Antibody Fv variants against a bacterial ribosome-associated protein

The target is a bacterial ribosome-associated protein: MREFKLSTEHIELVKLLKLLRIAQTGGHAKIIVEDGEVIRNGEPEFRKRAKLVKGDVLEIMGETIKIV

The starting Fv, numbered sequentially along each chain, is: VH: QVQLVQSGAEVKKPGASVKVSCKGSGYFSPYSYIHWVRQAPGQRLEWIGEIFLNDRKTKYNQKFKGRVTLTVDISASTAYMELSSLRSEDTAVYYCARWEISPDDITEIWGQGTLVTVSS VL: DVVMTQSPLSLPVTPGEPASISCRSSQSLVDEYGVTFLNWYLQKPGQSPQLLIYAVSERASGVPDRFSGSGSGTDFTLKISRVEAEDVGVYYCMQNFEDQYTFGQGTKVEIK

Modelled complex:
Amino acid sequence: MREFKLSTEHIELVKLLKLLRIAQTGGHAKIIVEDGEVIRNGEPEFRKRAKLVKGDVLEIMGETIKIV
Amino acid sequence: QVQLVQSGAEVKKPGASVKVSCKGSGYFSPYSYIHWVRQAPGQRLEWIGEIFLNDRKTKYNQKFKGRVTLTVDISASTAYMELSSLRSEDTAVYYCARWEISPDDITEIWGQGTLVTVSS
Amino acid sequence: DVVMTQSPLSLPVTPGEPASISCRSSQSLVDEYGVTFLNWYLQKPGQSPQLLIYAVSERASGVPDRFSGSGSGTDFTLKISRVEAEDVGVYYCMQNFEDQYTFGQGTKVEIK
């Protein structure tokens, strides 16, 4: 399980995907998100600009990421 | 203007270790990567590894696994690359680069390079 | 490891004319979403490398639009529409697919 430390109040999902090198571009991130590849707190997240906060748990392509 | 300033040239004997520093002119964003790349005389660029400043997660070129360690001291705005068990083929210029992602763009800033010479 | 092969290795140019550099990978750099992990770098004489293009065709911040990238799968091209004197140096393609990044041999562009 990987931890992602917020240094802001929130982070948009598209920015997180780019920072974690899961996506190369915003268009790449959009495809991943719209395909239902991101599970946020047990539910598919379909909004690439969803605001992630501390305590969120993401499951993406077999990896678990906790926002801390 | 953000700059990366690397430590000075080093001369080492085979079997020794070297630790190259890479200091930023401002504080390091936790949303950035520090990459390390080297270039032996007359040779192509060679990726060594990277460290994500948020969680200190590293990726290494398998060629160097076991011999290279990447670290960062956020309070000093300084990244480090330590390469152990030096060999003559490790003679190269070593670069650090900071890769930052913004919503609309990517910025990549490089240090000036550090010559490491390994000779008996 | 993914082997990156550039051609030509030396490219003398006349200012104001176009230039084209080829890069080929030993395996596909395309992920399941059709996105390709290929970057271009320029190292000017006596300088550190700089990122020009990422994801095949996306210009990095501050890179002039005379630089363009294209290609797919295993075959990639960097084009300079009108070469300027400041464009001399060694151009490298680099793949960042997965977790073992590799560079091409470099193409030296110089004024003839």

Every structure and outcome here comes from predicting complexes and comparing their interfaces, and none is measured.

Is it worth making VH N54Q and VH I101D together? VH N54 lies against target F4 and K5, hydrogen-bonding to the K5 backbone, while VH I101 contacts target K18 and L19. Probably not; binding is predicted to fall. The mutant has no reliable pose to explain why, and the starting design remains our template, the best so far.

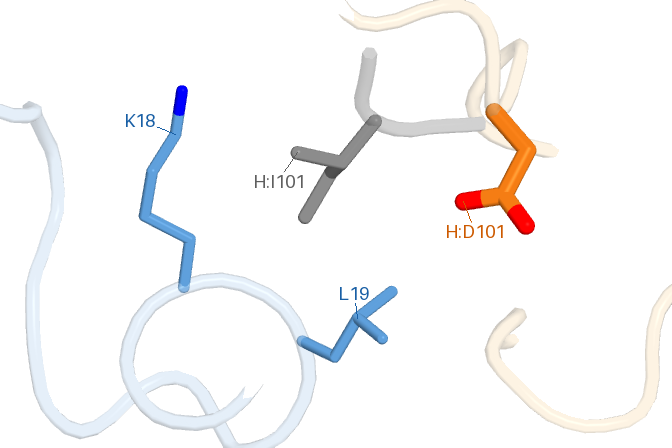
VH I101D overlaid on the template's pose near target K18 and L19, with the old side chain gray, the new orange and the target's residues blue. Each close-up shows one of several predicted models, with close polar atoms joined by dashes; the description keeps to bonds found in a majority of the models.

Does VH E50Y, replacing a glutamate salt-bridged to target R21, improve or worsen binding? It worsens predicted binding. The placement becomes uncertain, plausibly because a bulky, neutral tyrosine cannot balance the arginine's charge.

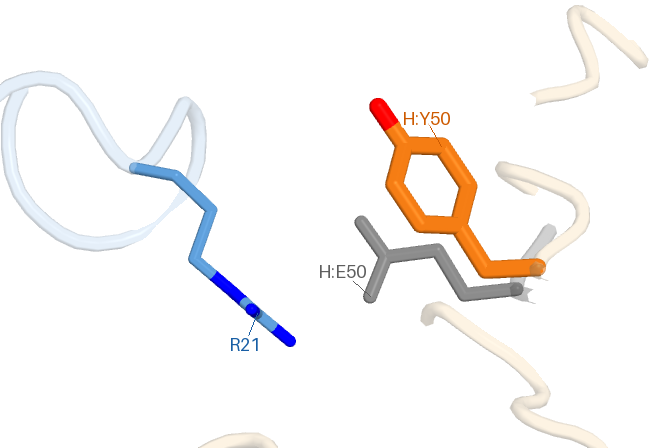
VH E50Y overlaid on the template's pose beside target R21.

VH F52 rests on target F4 and L19, and VH D55 forms a salt bridge with target R2. With VH F52V and VH D55E, would the binder hold more firmly? No, less firmly, the prediction says, and no dependable pose emerges. A smaller hydrophobe or a longer acid could each spoil the fit.

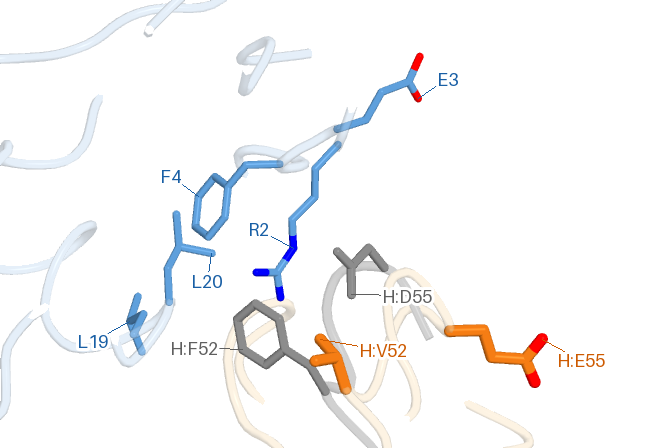
VH F52V and VH D55E overlaid on the template's pose near target R2, F4 and L19.

Is VH K57N worthwhile, given that the lysine sits near target R2? Probably, yes; a gain in binding is predicted. The asparagine makes no lasting target contact, so the likely benefit is relief of repulsion between positive charges. The mutation joins the template.

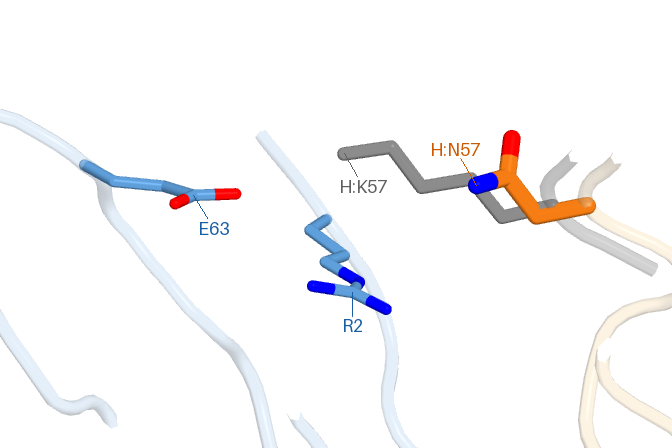
VH K57N with target R2 and E63.

VH Y33 hydrogen-bonds to the target's L19 backbone and leans on target R21, the salt-bridge partner of VH E50. Do VH Y33I and VH E50Q help or hurt? They hurt predicted binding. The isoleucine only grazes both target residues, and the glutamine scarcely reaches R21, suggesting that this patch needs the ring, the charge or both.

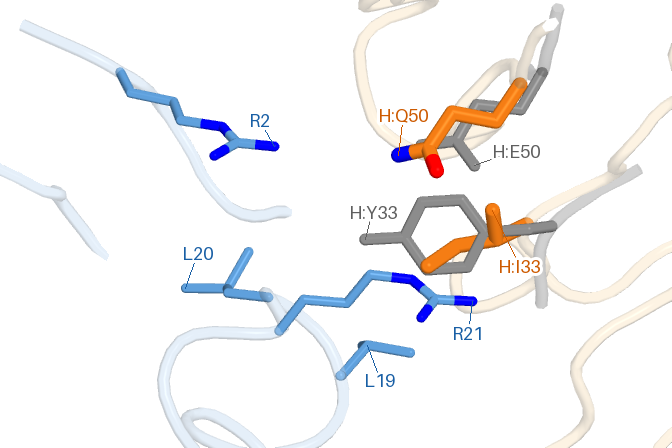
VH Y33I and VH E50Q near target L19 and R21.

Would VH N54D, at the asparagine bonded to the target's K5 backbone, give a firmer hold? No, a far weaker one is predicted, with no convincing pose. Aspartate has nearly the same shape, but its side chain is charged and cannot donate a hydrogen bond, which may suit this backbone poorly.

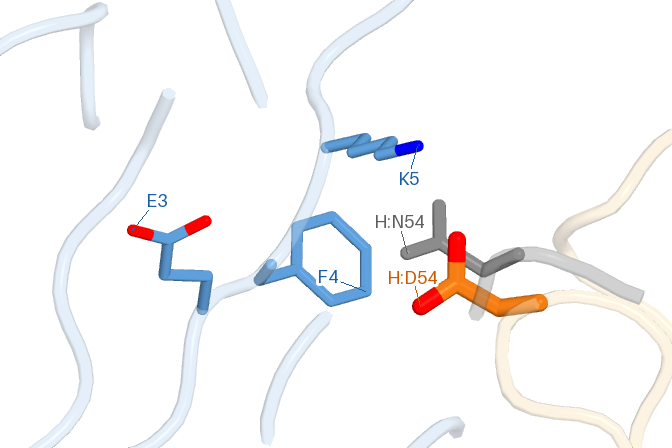
VH N54D beside target E3, F4 and K5.

What about VH Y33F, which removes just the hydroxyl from the tyrosine meeting target L19 and R21? Probably not worth it; binding is expected to drop. The ring still contacts both residues, but the bond to the L19 backbone is gone, so the hydroxyl seems to matter in itself.

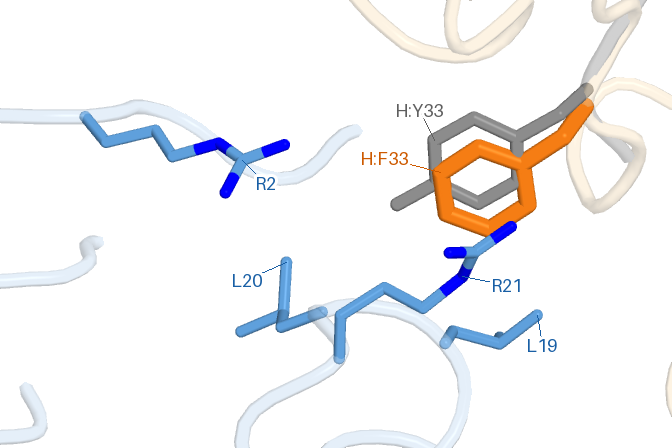
VH Y33F near target L19, L20 and R21.

Can you tell whether VH I101L, at the contact with target K18 and L19, improves or worsens binding? It is predicted to improve it. Leucine keeps both contacts and adds target K15. Branching farther from the backbone probably fits it better against the hydrocarbon stems of the lysines. The template takes this mutation.

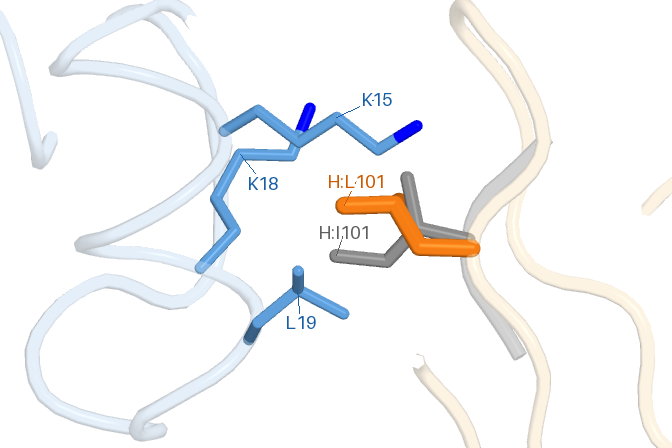
VH I101L with target K15, K18 and L19.

VH Y31 nestles against target F4, S7, I11 and L19 and hydrogen-bonds to the S7 backbone. Would VH Y31Q tighten the grip? No, the modelled grip loosens. Glutamine touches F4 and L19 and bonds to S7, but loses I11 and the backbone bond. It apparently covers this largely hydrophobic patch less well than a ring.

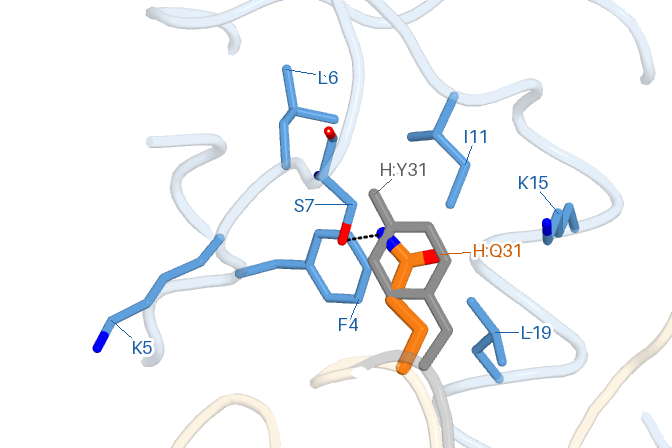
VH Y31Q among target F4, S7, I11 and L19.

Is it worth pairing VH Y33F with VH W99N, when both original rings lie against target L19 and R21? Probably not; a large fall in binding is predicted, and no pose is trustworthy. VH Y33F alone costs less on an earlier template, which suggests that losing tryptophan's broad surface adds to the harm.

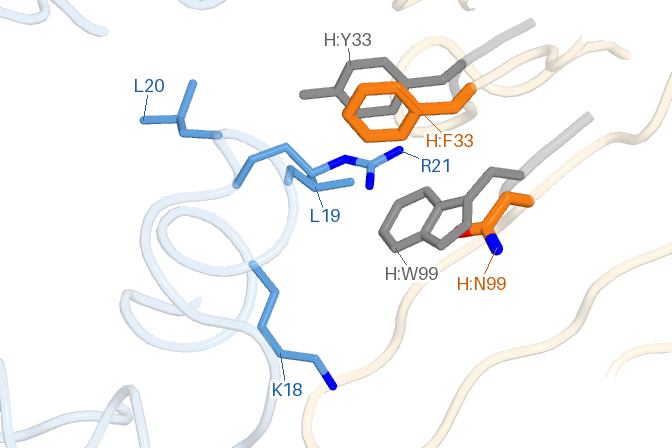
VH Y33F and VH W99N near target K18, L19 and R21.

VL E32 sits near the similarly charged target E37, and VL N96 just brushes target Q24. Do VL E32Q and VL N96F strengthen or weaken the hold on the target? They are predicted to strengthen it. VL Q32 skims target M61, VL F96 settles against Q24, and VL D99 gains a salt bridge to target R21. Reduced repulsion and added packing could both contribute, and both mutations enter the template.

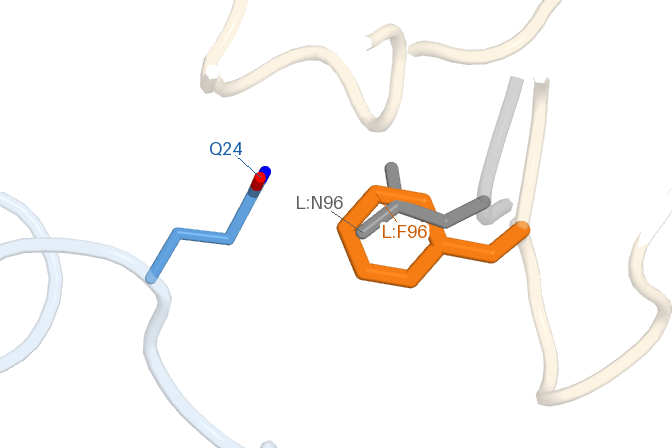
VL N96F beside target Q24.

Would VH Y31N with VH I106S hold more firmly? The tyrosine covers target F4, S7, I11 and L19, while the isoleucine hardly meets target Q24. No, the computed hold is much weaker. VH N31 keeps only L19, and VH S106 has no stable contact. VH L101 also loses target K15 and K18, and VH R56 nears the positive target K5. Losing the ring may unsettle its neighbours, though neither mutation is tested alone.

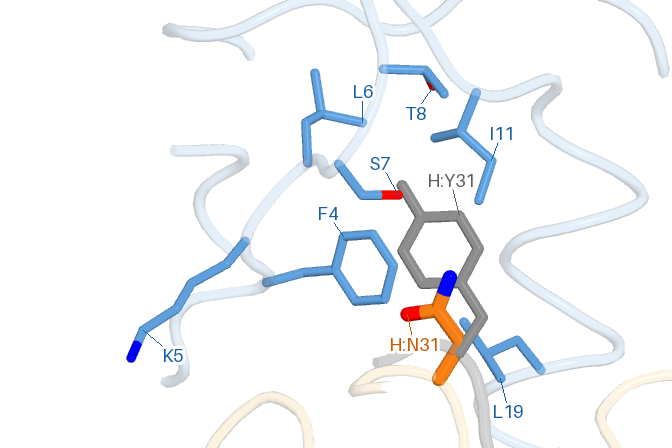
VH Y31N among target F4, S7, I11 and L19.

Are VH L101I and VL F96L worth making, when the leucine contacts target K15, K18 and L19 and the phenylalanine contacts target Q24? Probably not; predicted binding declines. VH I101 gives up K15, and VL L96 meets target R21 instead of Q24, while other contacts shift. The loss fits the earlier preference for VH L101, although the VL change may share the cost.

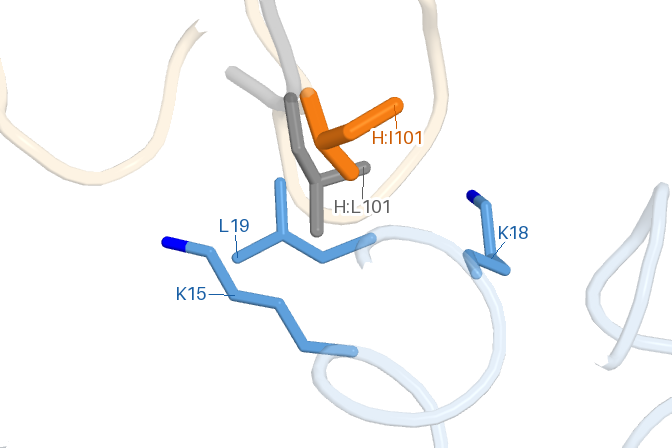
VH L101I with target K15, K18 and L19.

On the present template, where VH Y31 bonds to target S7 and still covers F4, I11 and L19, does VH Y31Q help or hurt? It again hurts predicted binding. Glutamine retains a bond to S7 but rests only on L19, so a polar contact seems insufficient to replace the ring.

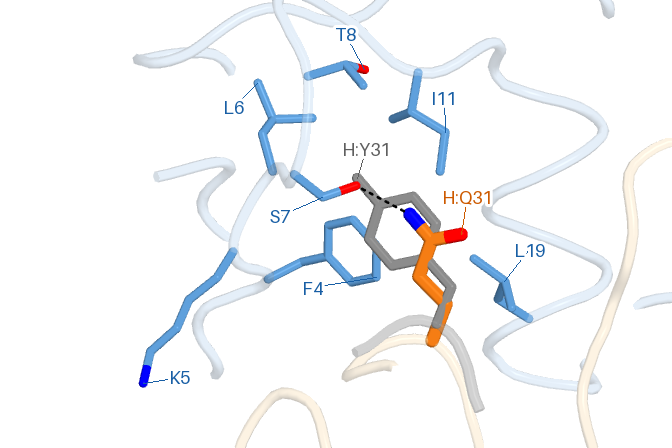
VH Y31Q near target F4, S7, T8 and L19.

VH H35 lightly touches target R21, and VH N54 holds the target's K5 backbone. Would VH H35Q with VH N54D bind more tightly? No, far less tightly in the prediction, with no settled pose. The aspartate alone could account for that, leaving the glutamine's effect unknown.

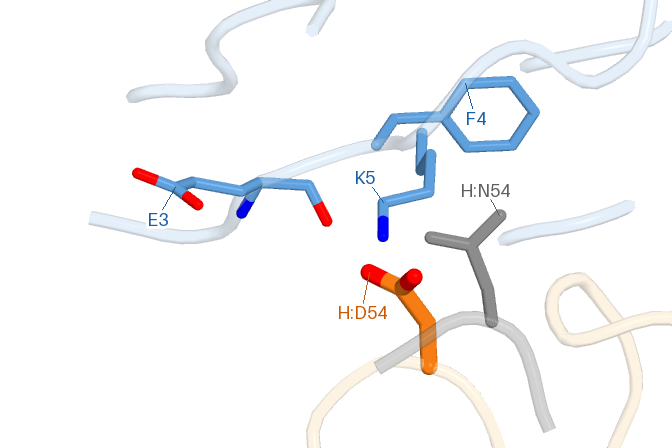
VH N54D with target E3, F4 and K5.

Is VH N54D, at that same backbone contact, worthwhile alongside VL A55Q, which replaces an alanine lying against target Q24? Probably not; binding is predicted to fall steeply. The complex again lacks a reliable pose. The aspartate is the likely cause, so we learn little about the VL position.

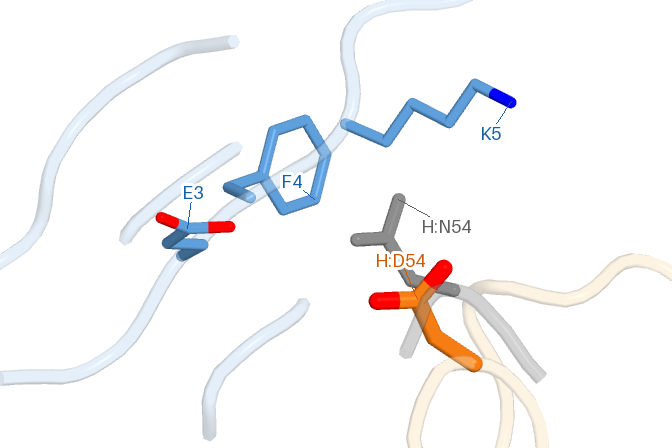
VH N54D alongside target E3, F4 and K5.

VH P103 grazes target K15, and VL D31 hydrogen-bonds to target H28. Do VH P103L and VL D31N improve or worsen binding? They improve predicted binding, and both join the template. Their own contacts explain little, since the leucine only brushes K15 and the asparagine only brushes target I22. Elsewhere, VH D104 bonds to the target's K18 backbone, VH P30 meets target S7, and VL Y33 gains I22 while losing its bond to target E37. A small resettling of the loops may be responsible.

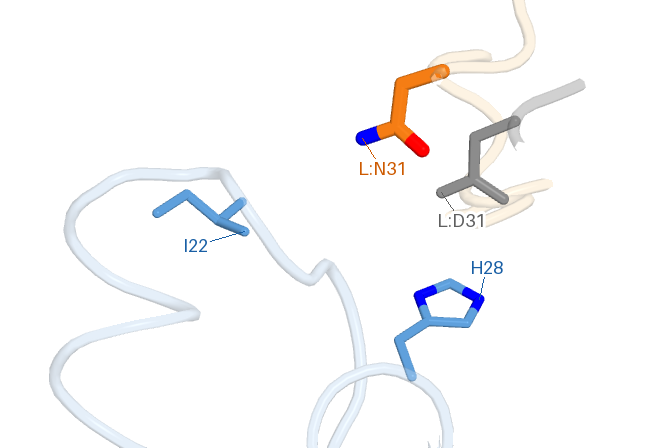
VL D31N near target I22 and H28.

Would VH N54G with VL A55G strengthen the hold? The asparagine lies on target F4 and K5, and the alanine skims target Q24, T25 and H28. No, the predicted hold is far weaker. VH G54 makes no steady contact, and VL G55 only grazes Q24. Hydrogen bonds from VH Y31 to target S7 and VH D104 to target K18 also disappear. The missing amide is a plausible cause, though either glycine could loosen its loop.

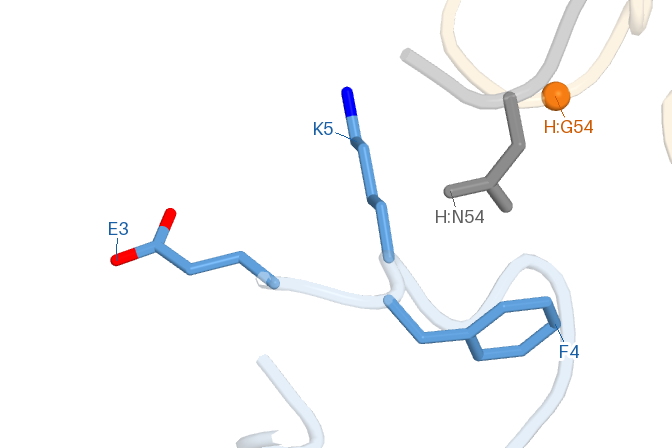
VH N54G beside target E3, F4 and K5.

The best design carries VH K57N, I101L and P103L with VL D31N, E32Q and N96F. It has a confidently modelled interface and is predicted to bind far better than the start: VH: QVQLVQSGAEVKKPGASVKVSCKGSGYFSPYSYIHWVRQAPGQRLEWIGEIFLNDRNTKYNQKFKGRVTLTVDISASTAYMELSSLRSEDTAVYYCARWELSLDDITEIWGQGTLVTVSS VL: DVVMTQSPLSLPVTPGEPASISCRSSQSLVNQYGVTFLNWYLQKPGQSPQLLIYAVSERASGVPDRFSGSGSGTDFTLKISRVEAEDVGVYYCMQFFEDQYTFGQGTKVEIK

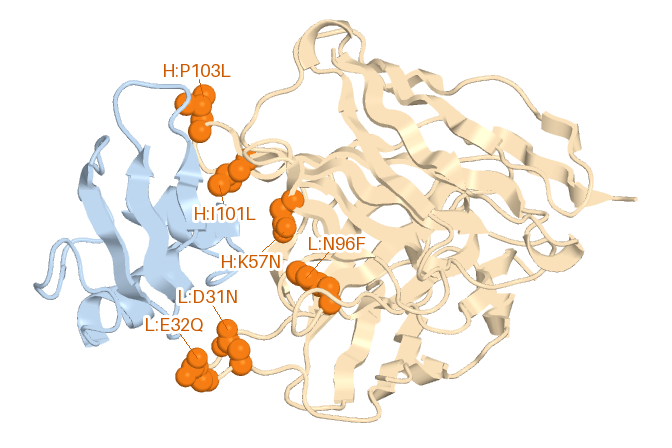
The final complex, with the target pale blue, the binder pale orange and side chains that differ from the start as orange spheres.

So what does this target want? The predictions favor tyrosine at VH 31 over target F4, I11 and L19, and hydrogen bonds to the target backbone from VH Y31, VH Y33 and especially VH N54. They favor leucine at VH 101 against target K15, K18 and L19, and glutamate at VH 50 facing target R21. The best model also pairs VL D99 with R21 and VH D55 with target R2, and lays VL Y33 across target I22, I32 and M61. Aromatic VH W99 on target L19 and VL F96 on target Q24 look useful, though they change only in double mutants.

The predictions argue against a positive charge at VH 57 near target R2, aspartate at VH 54, a smaller polar side chain at VH 31, and loss of the VH Y33 hydroxyl.